Engineering a minibinder against ribosomal protein uS17c

Target, small ribosomal subunit protein uS17c from Streptophytina (possibly one domain of it): MKQVVGMVVSNKMQKSVVVAVDRLFHSNLYNRFVKRTSKFMAHDELNQCNIGDRVRLDPSRPLSKRKRWVVAEILKKARIYEPPSSDTQSPPPSLPISTPPS

Starting minibinder, 94 residues: GEEIFRQFRKYLLEYLDEEELEEFLSVVRSGNYEAIDEYREIYKGQFLYYVYGGDYSYEIEDYIERYFRELFFNNPEELKNLLREVLEEVRANQ

Predicted complex (target, then binder):
């Protein structure tokens, strides 16, 4: 069974996410690629996915009677803030960082 | 037609548990067009992967899309009956 990769577009439900998966088709009629987006509902047991995360979905192994999609891996977190530490942007060590609030 | 309906029934039996089937039936009963359309898109996409393993042309997708639009919007009583029958079968297999 083939894995799918997509982006989380909803996490409003407990332990479930909706993931948008893009597919490219080659159209012989138009001699170009056509993009189609499908939505998958997937299980996220730990509620750890956020909207915008890029995830891999696996078809679950049956635990008795279910063969559903599950979040297997978060490949990339959405817009994770990283503290800037680039010397190219010249951190301002000479600027006072804290001033008393008025 | 009848082959798609049979395959969709088999998909529902294999992939959805009692709770998921109850929610699906609840959404269809609500008459909420946006909720029903969201579920149509989700289950169409997942059904296509169930039948074809993700290896299908856009013409096949469009054909299945048309079937699902007919079922979800023009034959909602048939869809409700299917969901009730599958739900009862899932419960009986517990």

The site combined exposed β-strands with basic loops. Binder helix 3 lay against target Lys39, Phe40, Met41 and Trp69, while the following loop and helix 4 met target Arg23, Phe25 and Arg36. The region around binder helices 1 and 2 reached target Arg66, Lys67 and Arg68. All structures and outcomes below were computed, so they are plausible predictions that no experiment has verified. Each variant was built from and compared with the baseline, the best binder up to that point.

1. The substitution p.Gly45Ser replaced a helix 3 glycine that only grazed target Phe40. It was predicted to strengthen binding and entered the baseline. Ser45 rested against target Phe40 and hydrogen-bonded to the backbone of target Lys39, suggesting that a small hydroxyl side chain could fill the gap and secure the helix to the strand.

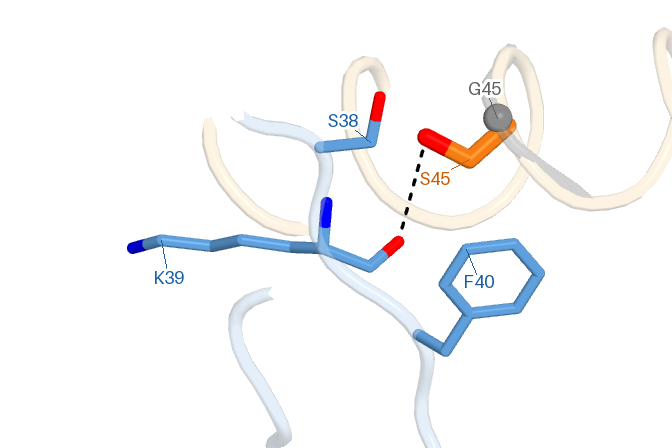
Binder p.Gly45Ser beside target Ser38, Lys39 and Phe40, with the old side chain gray, the new one orange and target residues blue. Here and below, any dashes link polar atoms that lie close in one sampled model; the description keeps to bonds found in a majority of the models.

2. This variant combined p.Glu19Trp, p.Glu38Asp and p.Ile42Ala. Glu19 had no lasting contact; in helix 3, Glu38 formed a salt bridge with target Lys39, and Ile42 lay against target Lys39, Phe40 and Met41. Predicted binding was reduced, and the baseline stood. The binder could not be placed reliably. Loss of the isoleucine's hydrophobic bulk was a plausible cause, though it was not isolated.

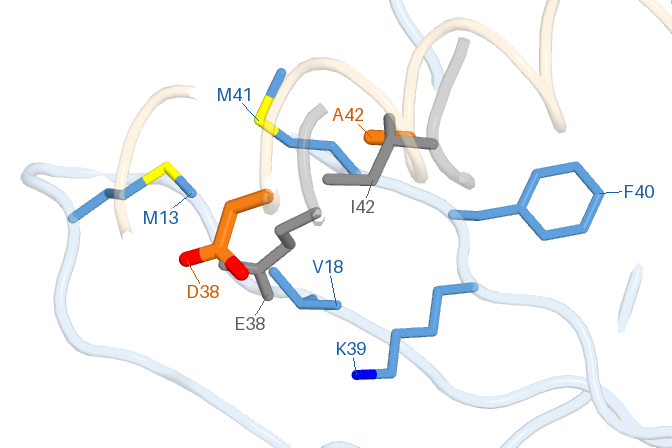
Binder p.Ile42Ala and p.Glu38Asp near target Val18, Lys39, Phe40 and Met41.

3. Next came p.Glu23Arg, p.Tyr58Glu and p.Ile64Met. Binder Glu23 in helix 2 brushed target Met13; in helix 4, Tyr58 contacted target Phe25 and hydrogen-bonded to target Arg36, while Ile64 had no steady partner. The modelled interface improved, and all three were kept. Binder Arg23 packed against target Met13, and Glu58 retained the tyrosine's packing partners while forming a salt bridge with target Arg36. Charge pairing probably helped, but its share was unknown.

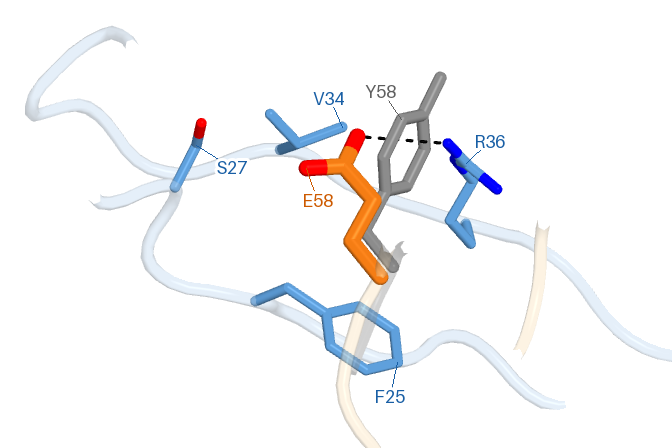
Binder p.Tyr58Glu with target Phe25, Ser27, Val34 and Arg36.

4. The substitutions p.Ala35Glu, p.Glu38Leu and p.Ser57Thr changed, respectively, a noncontacting helix 3 residue, a salt-bridge partner of target Lys39 and a loop residue skimming target Phe25. They were predicted to stabilize the complex and were carried forward. Leu38 only brushed target Val18 and Lys39, and binder Glu20 regained a salt bridge to target Arg68 lost in variant 3. The contacts did not clearly explain the gain, but an acid at position 38 appeared dispensable.

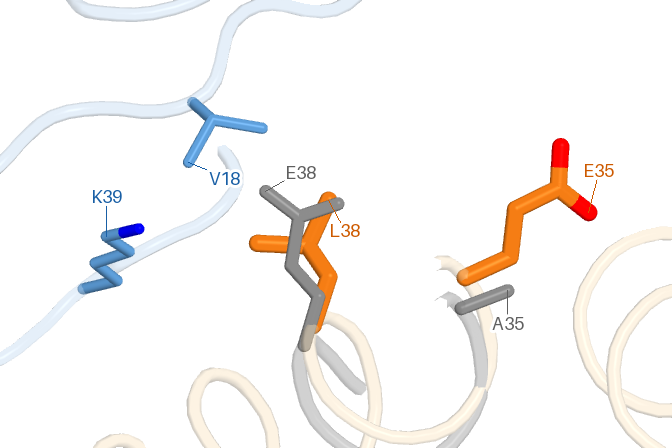
Binder p.Glu38Leu and p.Ala35Glu with target Val18 and Lys39.

5. This variant carried p.Asp37Glu, p.Glu61Tyr and p.Lys80Met. Of the old residues, only Glu61 in helix 4 engaged the target, through a salt bridge to its Arg36. Predicted binding was essentially unchanged, and none was kept. Tyr61 lay against target Phe25 and Arg36 and hydrogen-bonded to the target Thr37 backbone, gains perhaps offset by lost salt bridges to target Arg36 and Arg68.

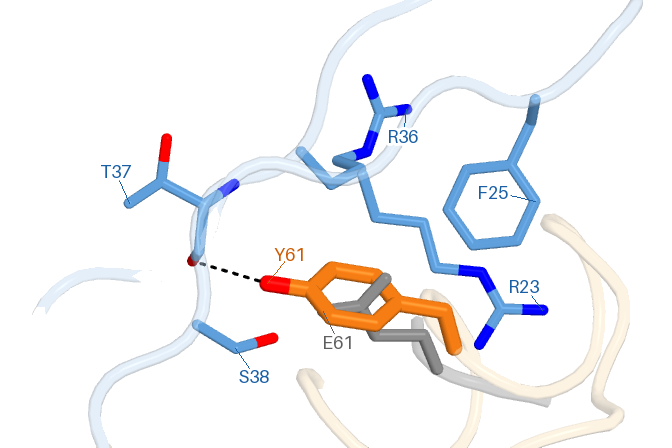
Binder p.Glu61Tyr beside target Phe25, Arg36 and Thr37.

6. The substitutions p.Asp17Gln, p.Ser45Asn and p.Gln46Tyr came together. Loop residue Asp17 contacted target Arg66 and Arg68, while Ser45 and Gln46 touched target Phe40 and bonded to the target backbone at Lys39 and Met41, respectively. The modelled interface deteriorated sharply, and the baseline stood. The backbone bonds survived, but Tyr46 no longer touched target Phe40, and Gln17 lost the salt bridge to target Arg68. Larger side chains may have fitted poorly against the strand, or the lost charge may have mattered.

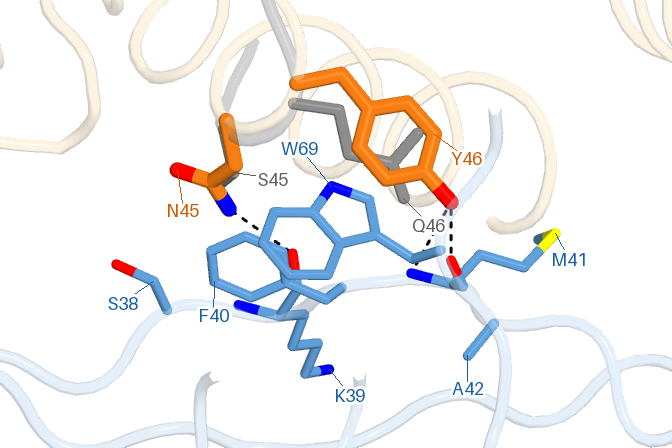
Binder p.Gln46Tyr and p.Ser45Asn with target Lys39, Phe40, Met41 and Trp69.

7. Here p.Arg23Glu, p.Ser45Gly and p.Thr57Ser restored starting residues at positions touching target Met13, Lys39 and Phe40, and, faintly, Phe25. The set was predicted to weaken binding greatly and was discarded. Gly45 lost the hydrogen bond to the target backbone, and binder Glu23 scarcely reached target Met13. Given variant 1, removing the serine probably contributed.

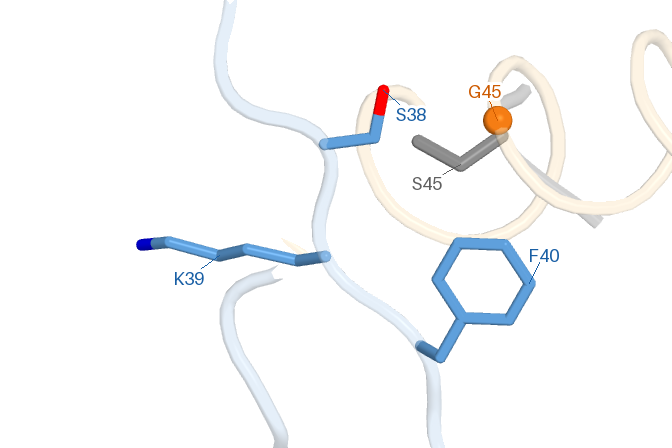
Binder p.Ser45Gly beside target Ser38, Lys39 and Phe40.

8. This variant combined p.Glu14Trp, p.Tyr56Asp and p.Glu58Asp. Glu14 in helix 1 paired with target Lys67, loop residue Tyr56 contacted target Arg23 and Phe25, and Glu58 paired with target Arg36. Predicted binding stayed about the same, leaving the baseline in place. Trp14 lay against target Lys67, while Asp56 and Asp58 formed salt bridges with target Arg23 and Arg36, respectively. Acids seemed to suit this basic patch, although losses at the target Arg66–Arg68 loop may have cancelled any benefit.

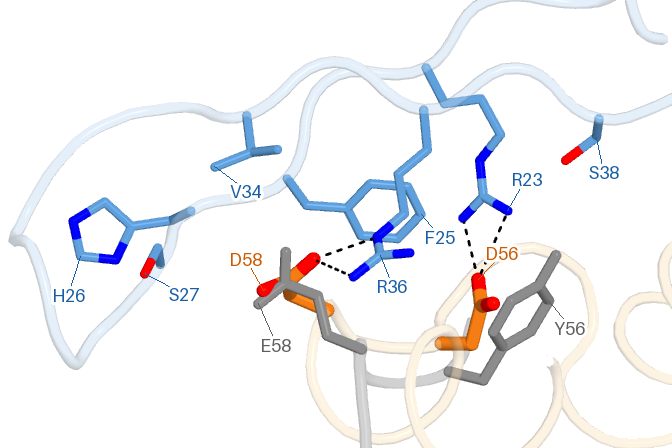
Binder p.Glu58Asp and p.Tyr56Asp with target Arg23, Phe25 and Arg36.

9. The substitutions p.Glu20Arg, p.Glu41Phe and p.Glu58Lys replaced glutamates that contacted target Arg68, Lys39 and Arg36, respectively. They were predicted to destabilize the complex severely and were dropped. No dependable binding arrangement emerged. Putting positive charges where acids had paired with target arginines probably turned attraction into repulsion.

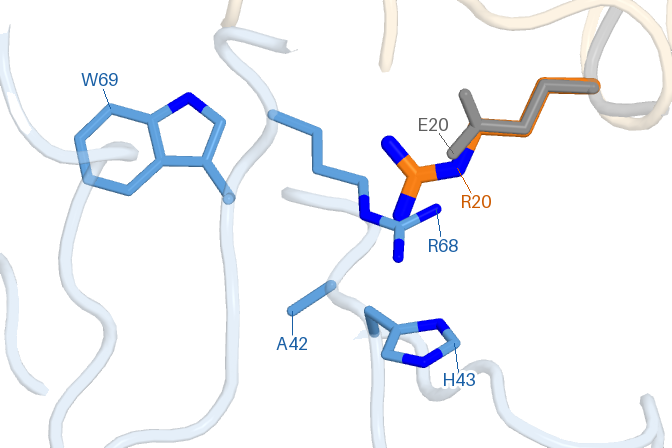
Binder p.Glu20Arg, superimposed on the baseline pose, near target His43, Arg68 and Trp69.

10. Next came p.Glu20Gln, p.Leu38Tyr and p.Gln46Phe. Glu20 paired with target Arg68, Leu38 grazed target Val18 and Lys39, and Gln46 touched target Phe40 and Trp69 while bonding to the target Met41 backbone. Predicted binding was greatly reduced, and the baseline stood. The binder's position was uncertain. Phenylalanine has no side-chain group to replace the glutamine's hydrogen bond, which offered one possible explanation.

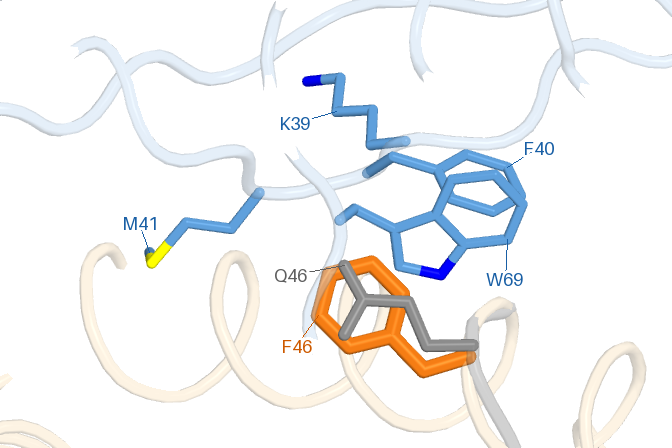
Binder p.Gln46Phe, superimposed on the baseline pose, with target Phe40, Met41 and Trp69.

11. The substitution p.Glu61Tyr was made alone, replacing a salt-bridge partner of target Arg36. Predicted binding was effectively unchanged, and it was not retained. Tyr61 again met target Phe25, Arg36 and the Thr37 backbone. In this background, aromatic packing and a hydrogen bond apparently just balanced the interactions given up.

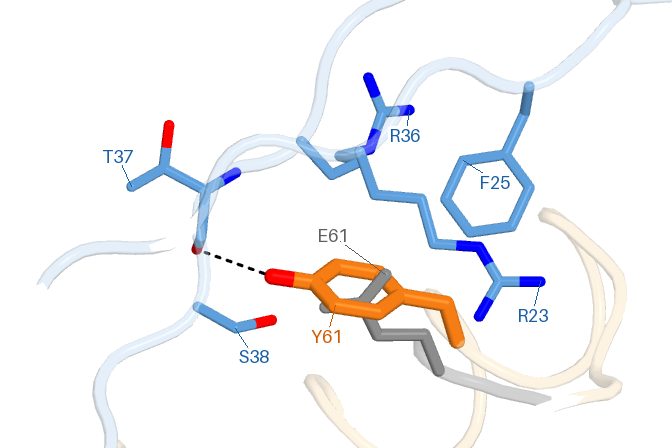
Binder p.Glu61Tyr with target Arg23, Phe25, Arg36 and Thr37.

12. This variant carried p.Ile4Val, p.Lys44Arg and p.Glu61Tyr. Ile4 in helix 1 and Lys44 in helix 3 lacked steady contacts, while Glu61 paired with target Arg36. The set was predicted to strengthen binding and joined the baseline. Arg44 and Tyr61 both hydrogen-bonded to the target Thr37 backbone, and binder Ser45 settled against target Ser38 and Lys39. A firmer hold on the strand seemingly outweighed lost contacts with target Arg68.

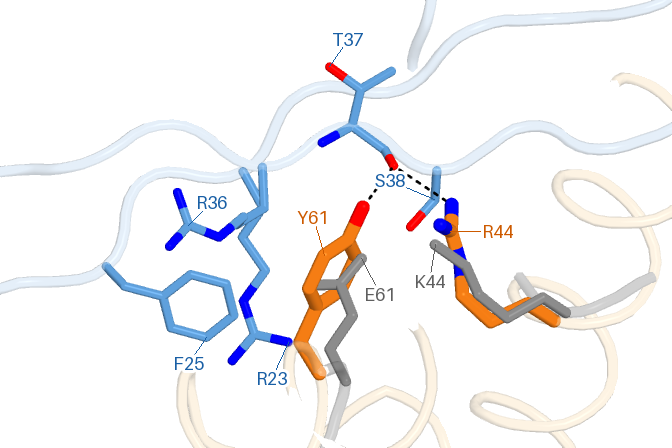
Binder p.Glu61Tyr and p.Lys44Arg beside target Arg36, Thr37 and Ser38.

13. The substitutions p.Ser45Glu, p.Gln46Trp and p.Asp62Trp replaced the residues bonded to the target backbone at Lys39 and Met41, and a helix 4 acid paired with target Arg36. The modelled interface deteriorated severely, and none was kept. No reliable complex was obtained. Crowding against the strand and loss of the salt bridge were both plausible causes.

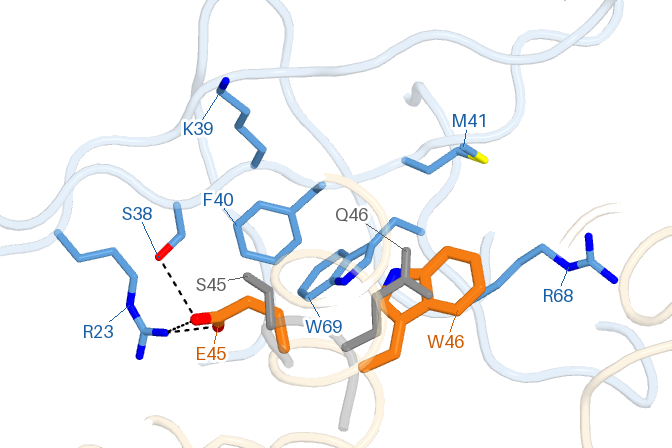
Binder p.Gln46Trp and p.Ser45Glu with target Lys39, Phe40, Met41 and Trp69.

14. The single substitution p.Tyr61Glu replaced the tyrosine lying against target Arg36 and Thr37. It was predicted to weaken binding, so Tyr61 stayed. Glu61 formed salt bridges with target Arg23 and Arg36, but neither it nor binder Arg44 bonded to the target Thr37 backbone. Because tyrosine had offered no advantage alongside Lys44 in variants 5 and 11, Tyr61 and Arg44 probably acted together.

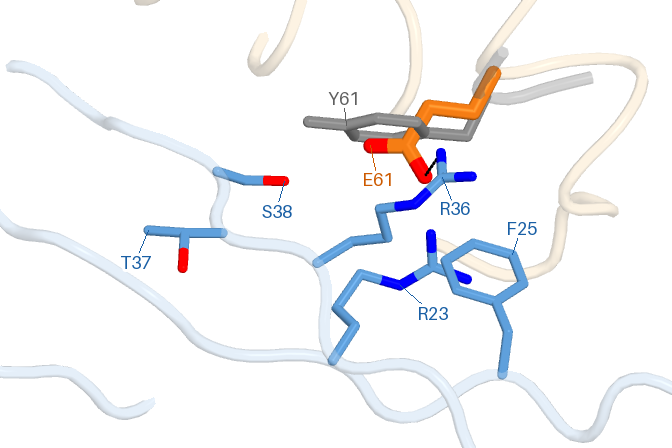
Binder p.Tyr61Glu with target Arg23, Phe25, Arg36 and Thr37.

15. This variant combined p.Glu41Val, p.Tyr56Val and p.Asp62Arg. Glu41 and Asp62 formed salt bridges with target Lys39 and Arg36, respectively, and Tyr56 contacted target Arg23 and Phe25. Predicted binding was sharply reduced, and the baseline stood. The binder had no trustworthy placement. Removing acids and an aromatic ring, while adding a positive charge near target Arg36, likely spoiled the chemical match.

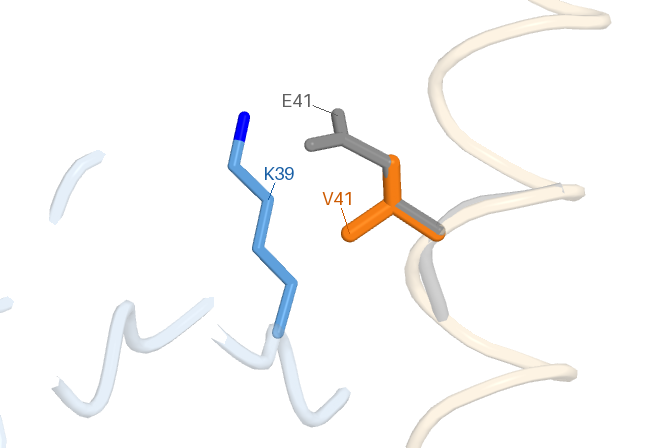
Binder p.Glu41Val, superimposed on the baseline pose, beside target Lys39.

16. The substitution p.Thr57Ser trimmed a loop residue in glancing contact with target Phe25. Predicted binding was practically unchanged, and Thr57 remained. Ser57 touched the same ring just as lightly, suggesting that the threonine's methyl group mattered little.

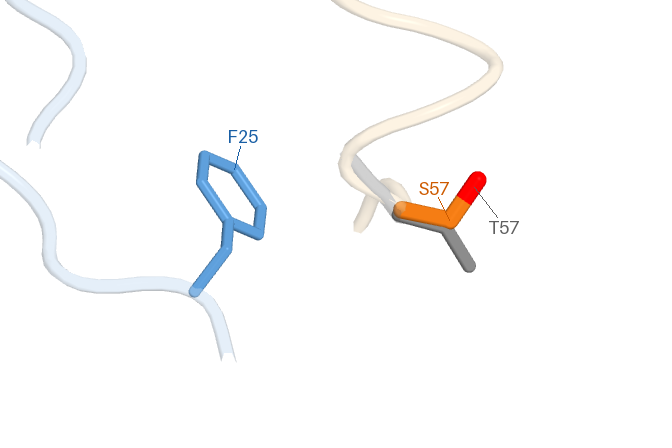
Binder p.Thr57Ser beside target Phe25.

17. Next came p.Tyr15Arg, p.Asp17Arg and p.Ile42Lys. Tyr15 in helix 1 rested on target Lys67, Asp17 paired with target Arg66, and Ile42 nestled against target Val18, Lys39 and Met41. The set was predicted to destabilize the complex greatly and was discarded. The contacts could not be assigned with confidence. The arginines probably repelled the basic target loop, and Lys42 would have brought charge into a largely nonpolar contact.

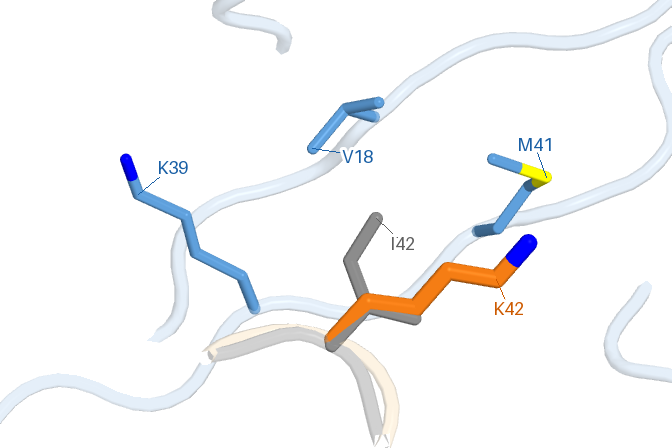
Binder p.Ile42Lys, superimposed on the baseline pose, with target Val18, Lys39 and Met41.

18. This variant carried p.Glu41Asp, p.Ser45Gly and p.Thr57Asp. Glu41 paired with target Lys39, Ser45 lay along target Ser38–Phe40, and Thr57 skimmed target Phe25. Predicted binding was greatly reduced, and the baseline stood. Asp41 kept the salt bridge and Asp57 remained peripheral, whereas Gly45 lost close packing and the backbone hydrogen bond, again pointing to the serine as a likely contributor.

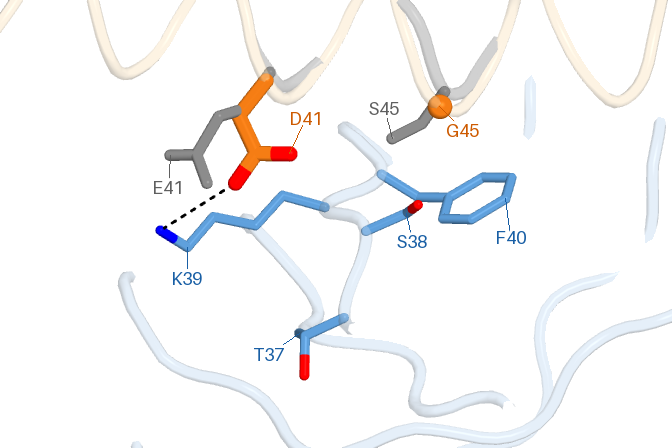
Binder p.Ser45Gly and p.Glu41Asp with target Thr37, Ser38, Lys39 and Phe40.

The best design overall was variant 12: GEEVFRQFRKYLLEYLDEEELERFLSVVRSGNYEEIDLYREIYRSQFLYYVYGGDYTEEIYDYMERYFRELFFNNPEELKNLLREVLEEVRANQ

It carried p.Ile4Val, p.Glu23Arg, p.Ala35Glu, p.Glu38Leu, p.Lys44Arg, p.Gly45Ser, p.Ser57Thr, p.Tyr58Glu, p.Glu61Tyr and p.Ile64Met. Its interface was modelled with confidence, and predicted binding was greatly improved over the start.

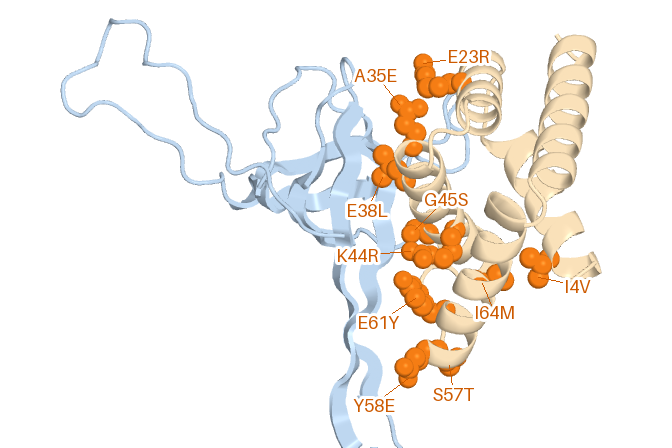
The whole final complex, with the target pale blue, the binder pale orange and side chains that differ from the start as orange spheres.

The predictions favored a binder that hydrogen-bonded to the target's exposed backbone from Thr37 to Met41. On the binder, this meant a small hydroxyl at Ser45, the best-supported choice, an amide at Gln46, and Arg44 together with Tyr61. Nonpolar packing flanked these bonds, with binder Ile42 against target Val18 and Met41, and the unvaried binder Tyr49 against target Phe40 and Trp69.

Around this core, the favored designs set acids against basic target residues: binder Asp17 at target Arg66, Glu41 at target Lys39, and Glu58 and Asp62 at target Arg36. The predictions disfavored glycine at binder position 45, larger residues at 45 and 46, alanine or lysine at 42, and positive charges in place of acids facing target arginines. Most of these warnings came from combined substitutions, so they applied more securely to the overall pattern than to any single position.